Client: The target is bL17, a protein of the large ribosomal subunit of Borreliella burgdorferi. The site spans strands, a loop and nearby helices.

Target sequence: MKTKLGFNRLSRKSSHRRALLKNMVISFFKHEKISSTKTKLFEVKRFAERLITRAKVDTVHNRRELSKFIHDKHILNKLFTKISPVFRQRSGGYTRMIKLGKRYGDAAEMAILELVEKPLKVE

Starting antibody Fv: VH: QVQLVQSGAEVKKPGASVKVSCKAFGYTFTDSYMHWVRQAPGQGLEWVGWIKPKSGETNYAQKFQGRVTMTRDTSISTAYMELSRLRSDDTAVYYCARLNPADFDENNRDYWGQGTMVTVSS VL: DIQMTQSPSSVSASVGDRVTIACRASQSIGGLLNWYQQRPGKAPQLLIYAATILYSGVPSRFSGSGSGTDFTLTINSLQPEDFATYYCQQISSPPPTFGGGTKLEIK

How should I read the results?

Consultant: All binding effects and structures here are predicted by a model, with none measured in a laboratory. Numbering is sequential along each chain.

Client: What happens with heavy-chain F104D and E106P?

Consultant: The candidate ranks worse than the start. In CDR-H3, Phe104 lay against target Leu20, Met24 and Ile34 and paired backbones with Ser35. Asp104 instead forms salt bridges with target Lys40 and Arg103, while Pro106 takes over part of the vacated surface. The loop seems to shift unfavorably.

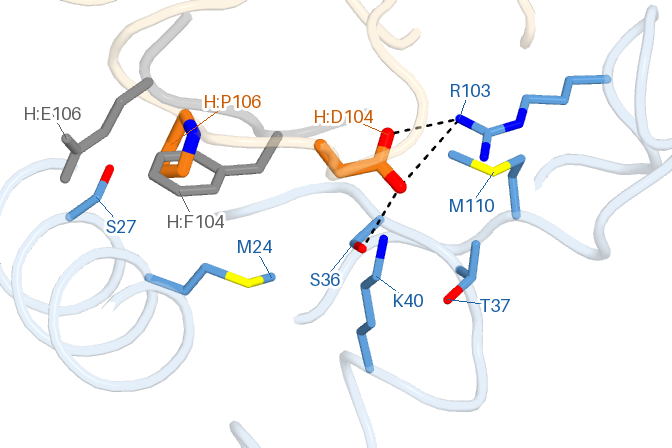
Heavy-chain F104D and E106P near target Met24, Lys40 and Arg103, with old side chains gray, new ones orange and target residues blue. Only one of the repeated predictions is pictured each time, with dashes for its possible hydrogen bonds; the discussion ignores those that don't recur across predictions.

Client: And heavy-chain A102G with E106P?

Consultant: This ranks better and becomes the best design so far, the base for further swaps. Gly102 keeps the backbone hydrogen bond to target Ser35. Pro106 gives up glutamate's hydrogen bond to target Asn23 but rests against Leu20 and Asn23. Flexible glycine and rigid proline may together suit the loop's shape.

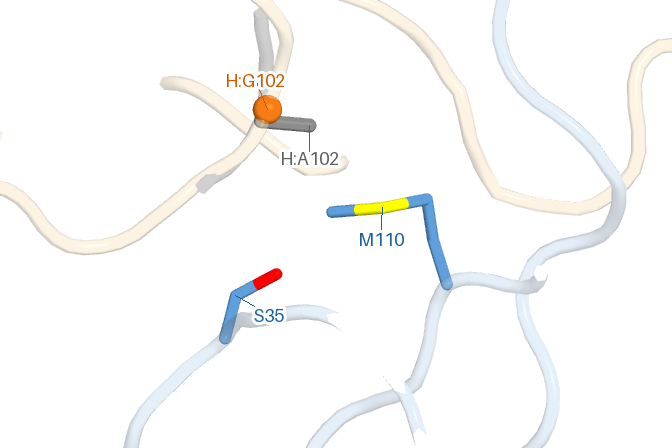
Heavy-chain A102G beside target Ser35 and Met110.

Client: What about heavy-chain R109V?

Consultant: It ranks about the same and is not kept. Neither side chain has a lasting contact with the target.

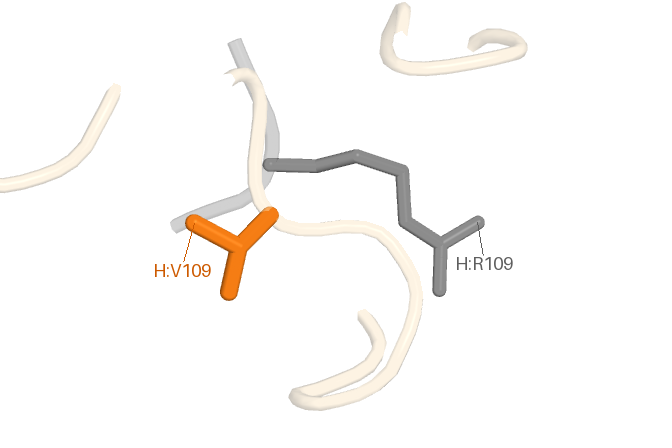
Heavy-chain R109V, with no target residue near enough to draw.

Client: Heavy-chain P101T with light-chain Y55D?

Consultant: The predicted effect is negative. Thr101 adds hydrogen bonds to target Arg103, which proline only leaned on, but heavy-chain Pro106 leaves target Leu20 and Asn23. Light-chain position 55 makes no stable contact either way, and the cause is unclear.

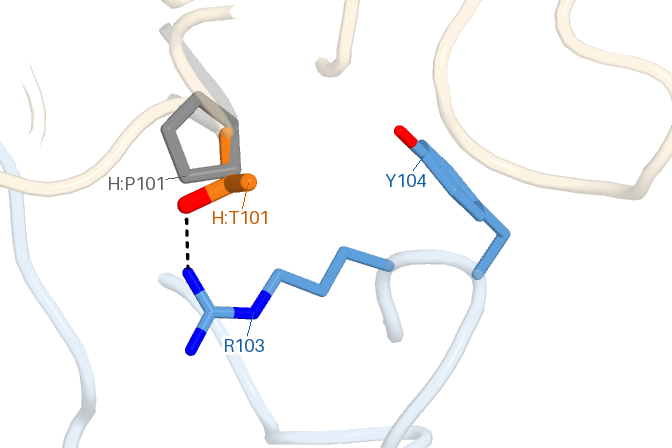
Heavy-chain P101T beside target Arg103 and Tyr104.

Client: How do light-chain L32Y and I53Y fare?

Consultant: They rank far worse. Leu32 lay along target residues 100 to 103 and Met110, and Ile53 against target Lys33 and Ile112. With both tyrosines, the antibody cannot be placed reliably. One or both rings may be too bulky.

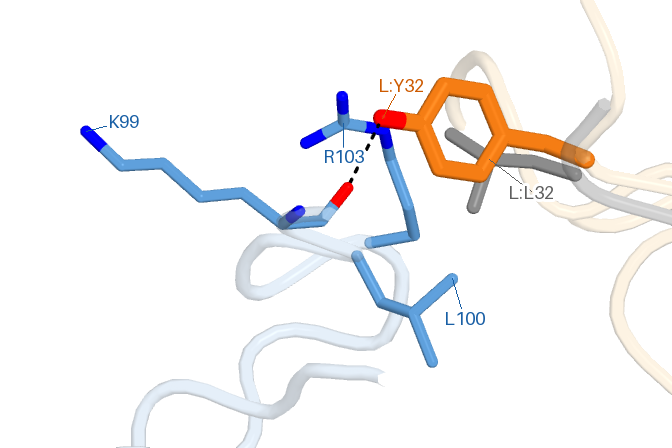
Light-chain L32Y near target Lys99, Leu100 and Arg103, with the old binder overlaid on the new pose.

Client: Heavy-chain Y33P with F104D?

Consultant: That ranks worse. Pro33 loses tyrosine's contacts with target Tyr104 and Gly105. Asp104 hydrogen-bonds to target Ser27 but drops the ring's contacts with Asn23 and Met24. A charge may be poorly suited to this partly nonpolar patch.

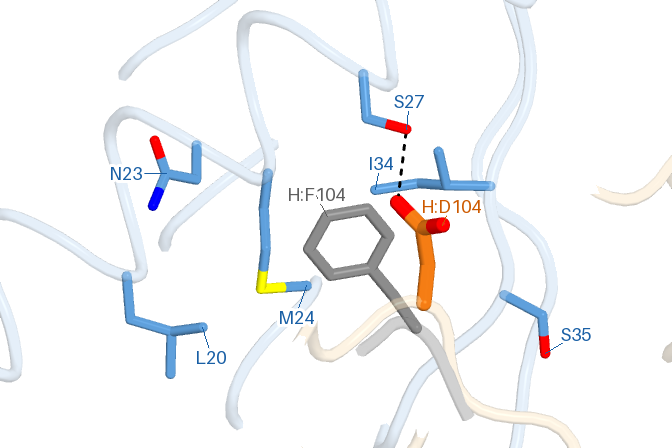
Heavy-chain F104D among target Met24, Ser27, Ile34 and Ser35.

Client: What does heavy-chain H35F do?

Consultant: Its predicted effect is strongly negative. His35 both touched target Tyr104 and hydrogen-bonded to it, whereas phenylalanine only touches it. Light-chain Gly31 also loses its backbone bond to target Leu100. Histidine's polar ring probably helps position the target loop.

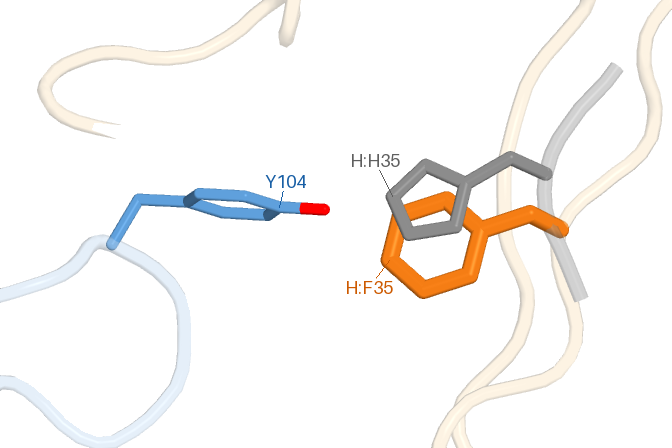
Heavy-chain H35F beside target Tyr104.

Client: Heavy-chain Y33P with G102A?

Consultant: The ranking hardly moves, and neither swap is kept. Ala102 bonds to target Ser35 through its backbone, as glycine did. Pro33 again loses target Tyr104 and Gly105, which suggests that tyrosine's contacts there are dispensable.

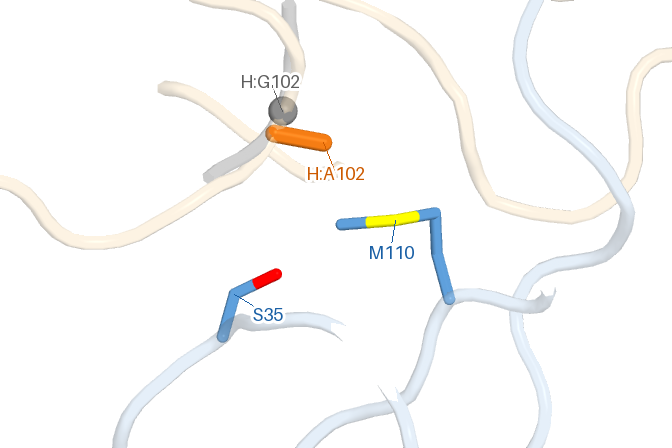
Heavy-chain G102A beside target Ser35 and Met110.

Client: How about heavy-chain F104W and light-chain A50Y?

Consultant: This candidate ranks far worse. Trp104 still covers target Met24 and Ile34, and Tyr50 presses on target Ser35, Leu100 and Met110, where alanine made little contact. However, heavy-chain Asp103 loses its salt bridges to target Lys40 and Arg103. The added bulk may displace it.

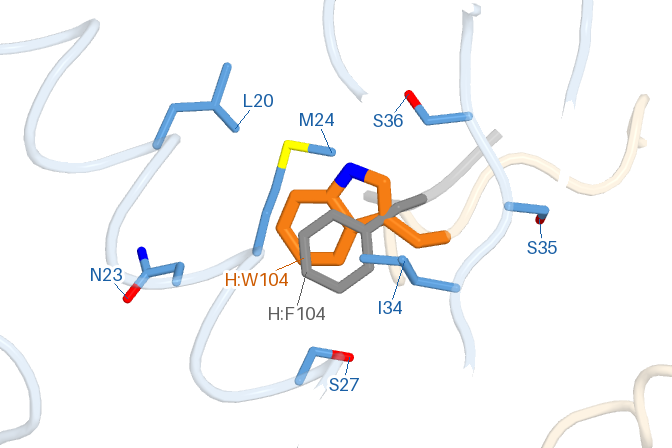
Heavy-chain F104W among target Leu20, Met24, Ile34 and Ser35.

Client: And light-chain L32N?

Consultant: It ranks far worse. Leucine's fit against target Leu100, Met110 and their neighbors gives way to a complex with no dependable arrangement. Small, polar asparagine probably cannot replace that nonpolar packing.

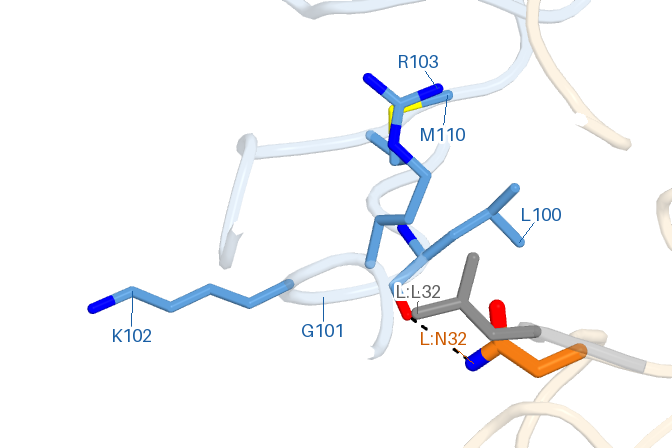
Light-chain L32N near target Leu100, Arg103 and Met110.

Client: Heavy-chain Y33N with light-chain L32Q?

Consultant: The predicted effect is strongly negative. Gln32 hydrogen-bonds to the backbone of target Gly101 and Lys102 but loses leucine's contact with Leu100. Heavy-chain Asn33 and His35 are both out of touch with target Tyr104. Polarity at light-chain position 32 again looks costly, though the swaps are not separated here.

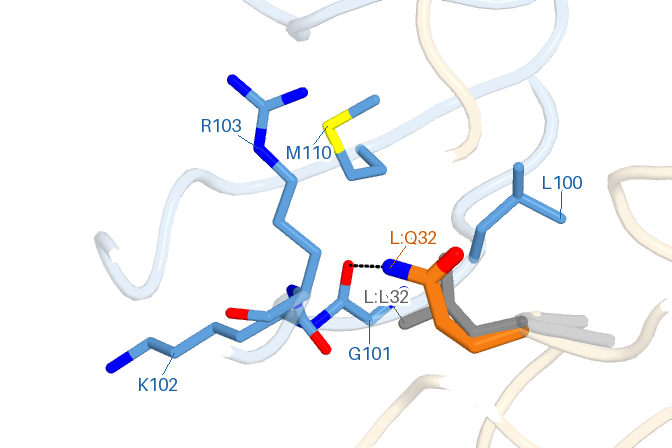
Light-chain L32Q near target Leu100, Gly101 and Lys102.

Client: What of heavy-chain F104T and light-chain S92Y?

Consultant: Together they rank far worse. Thr104 keeps target Ile34 and adds a bond to the Ser35 backbone, but leaves the helix around Met24. Tyr92 retains serine's backbone bond to target Tyr104 and also meets Lys102. These contacts do not reveal which swap is responsible.

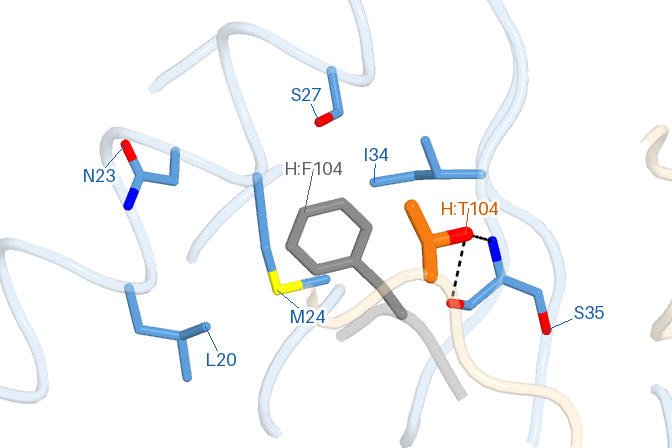
Heavy-chain F104T near target Met24, Ile34 and Ser35.

Client: Heavy-chain Y33I and F104L?

Consultant: The pair ranks worse. Ile33 keeps target Tyr104 but not Gly105, and Leu104 keeps phenylalanine's partners except target Asn23. Heavy-chain Pro106 also comes away from target Leu20 and Asn23. Staying nonpolar appears insufficient in itself.

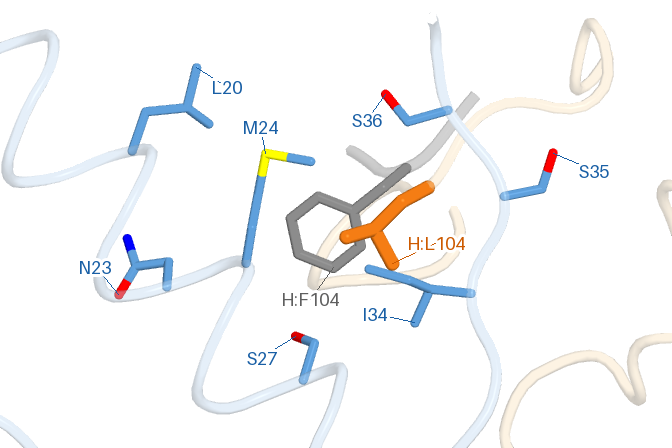
Heavy-chain F104L among target Asn23, Met24, Ser27 and Ile34.

Client: Heavy-chain P101R with light-chain Y55H?

Consultant: The predicted effect is positive, and both swaps join the best design so far. Proline touched only target Arg103, whereas Arg101 also bonds to the Tyr104 backbone and forms a salt bridge with Asp106. That plausibly outweighs the like charge of target Arg103 and the loss of heavy-chain Asp103's links to target Ser36 and Lys40. His55 makes no lasting contact, but its share is not isolated.

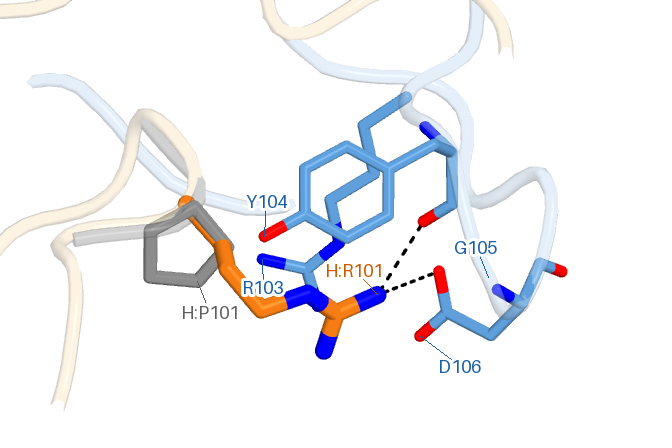
Heavy-chain P101R beside target Arg103, Tyr104 and Asp106.

Client: What does light-chain P94L do?

Consultant: The predicted effect is neutral, so proline stays. Either nonpolar side chain rests against target Tyr104.

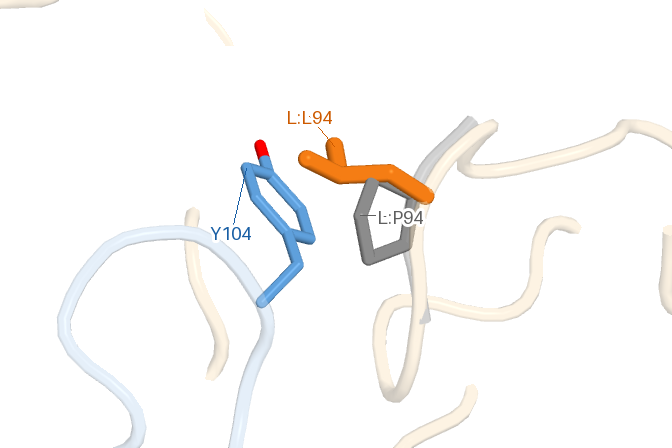
Light-chain P94L beside target Tyr104.

Client: And heavy-chain F104S?

Consultant: It ranks slightly better and is carried forward. Serine gives up the ring's helix contacts, keeps target Ile34 and adds a hydrogen bond to the Ser35 backbone. Heavy-chain Asp103 regains target Ser36 and Lys40, and heavy-chain Asp105 also pairs with that lysine. A small residue may let these aspartates settle. Threonine bonded similarly, so that candidate's fall may reflect its extra methyl or the accompanying light-chain S92Y.

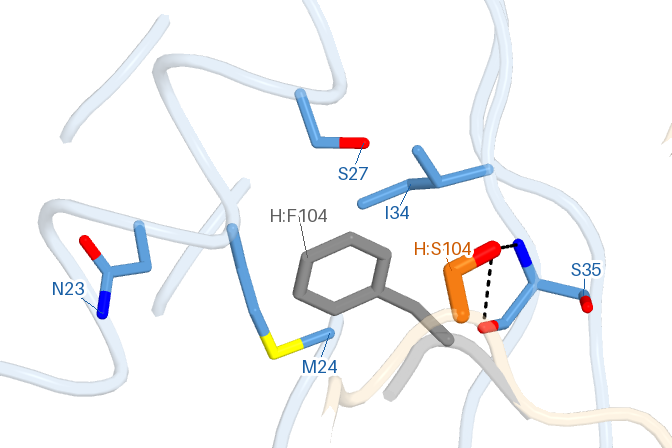
Heavy-chain F104S near target Met24, Ile34 and Ser35.

Client: Light-chain S93M?

Consultant: The ranking is essentially unchanged, and serine stays. Both residues only graze target Tyr104.

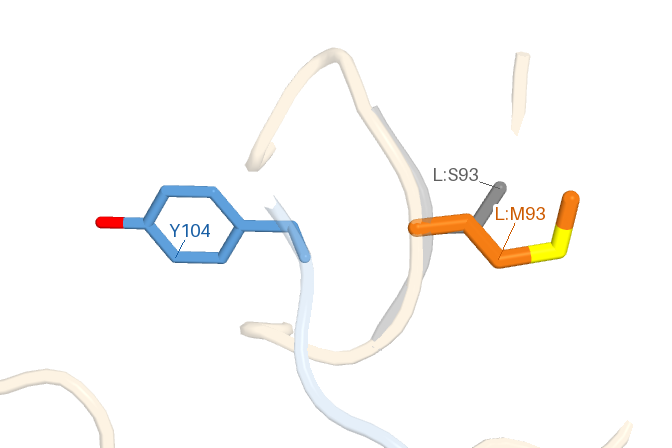
Light-chain S93M near target Tyr104.

Client: How do heavy-chain Y33P and R101T fare?

Consultant: They rank worse. Thr101 hydrogen-bonds to target Arg103 but loses arginine's reach to Tyr104 and Asp106, while Pro33 leaves the target loop. Since Y33P was tolerated alongside G102A, losing arginine is the likelier cause.

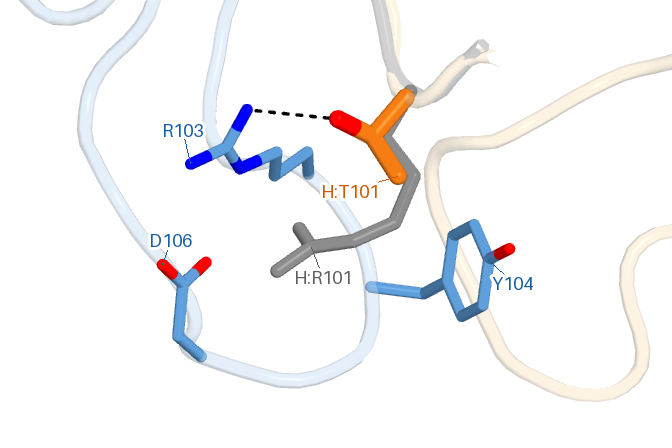
Heavy-chain R101T near target Arg103, Tyr104 and Asp106.

Client: Heavy-chain R101N with light-chain S92F?

Consultant: The predicted effect is negative. Asn101 bonds to target Arg103 but lacks the salt bridge to Asp106, and Phe92 preserves the backbone bond to target Tyr104. This again suggests that arginine's length and charge matter, although the new ring may contribute.

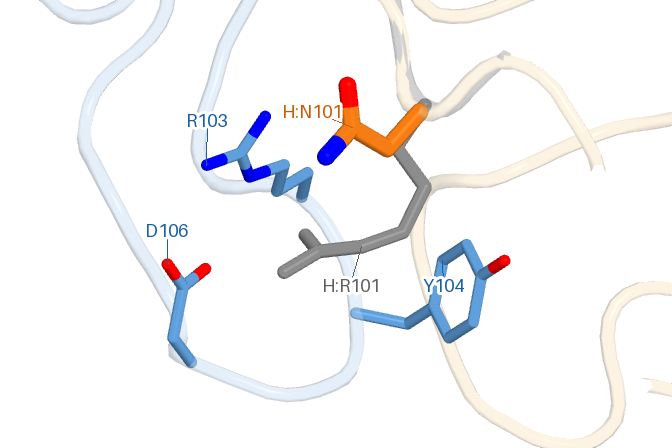
Heavy-chain R101N near target Arg103, Tyr104 and Asp106.

Client: Which design is best overall?

Consultant: The one carrying heavy-chain P101R, A102G, F104S and E106P with light-chain Y55H. It ranks far better than the start, and its interface is predicted with confidence.

Its sequence: VH: QVQLVQSGAEVKKPGASVKVSCKAFGYTFTDSYMHWVRQAPGQGLEWVGWIKPKSGETNYAQKFQGRVTMTRDTSISTAYMELSRLRSDDTAVYYCARLNRGDSDPNNRDYWGQGTMVTVSS VL: DIQMTQSPSSVSASVGDRVTIACRASQSIGGLLNWYQQRPGKAPQLLIYAATILHSGVPSRFSGSGSGTDFTLTINSLQPEDFATYYCQQISSPPPTFGGGTKLEIK

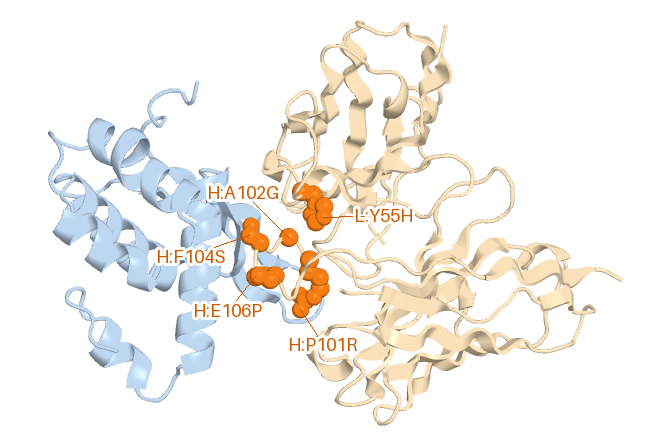
The whole final complex, with the target pale blue, the binder pale orange and side chains that differ from the start as orange spheres.

Client: So what does this target want from a binder?

Consultant: The predictions favor surrounding target Tyr104, with a hydrogen bond from heavy-chain His35, backbone bonds from light-chain Ile91 and Ser92, and nonpolar packing around its ring. They favor leucine at light-chain position 32, against target Leu100 and Met110, and a long positive side chain at heavy-chain position 101, reaching target Asp106. Heavy-chain Gly102 and Ser104 hold target Ser35, with serine only narrowly ahead of phenylalanine, while the neighboring aspartates meet target Lys40 and Arg103.

They disfavor polar replacements for light-chain Leu32, phenylalanine at heavy-chain position 35 and, from paired swaps only, aspartate at heavy-chain position 104. Candidates with new aromatic bulk at light-chain positions 32, 50, 53 or 92 also rank worse, though each of those swaps comes with another.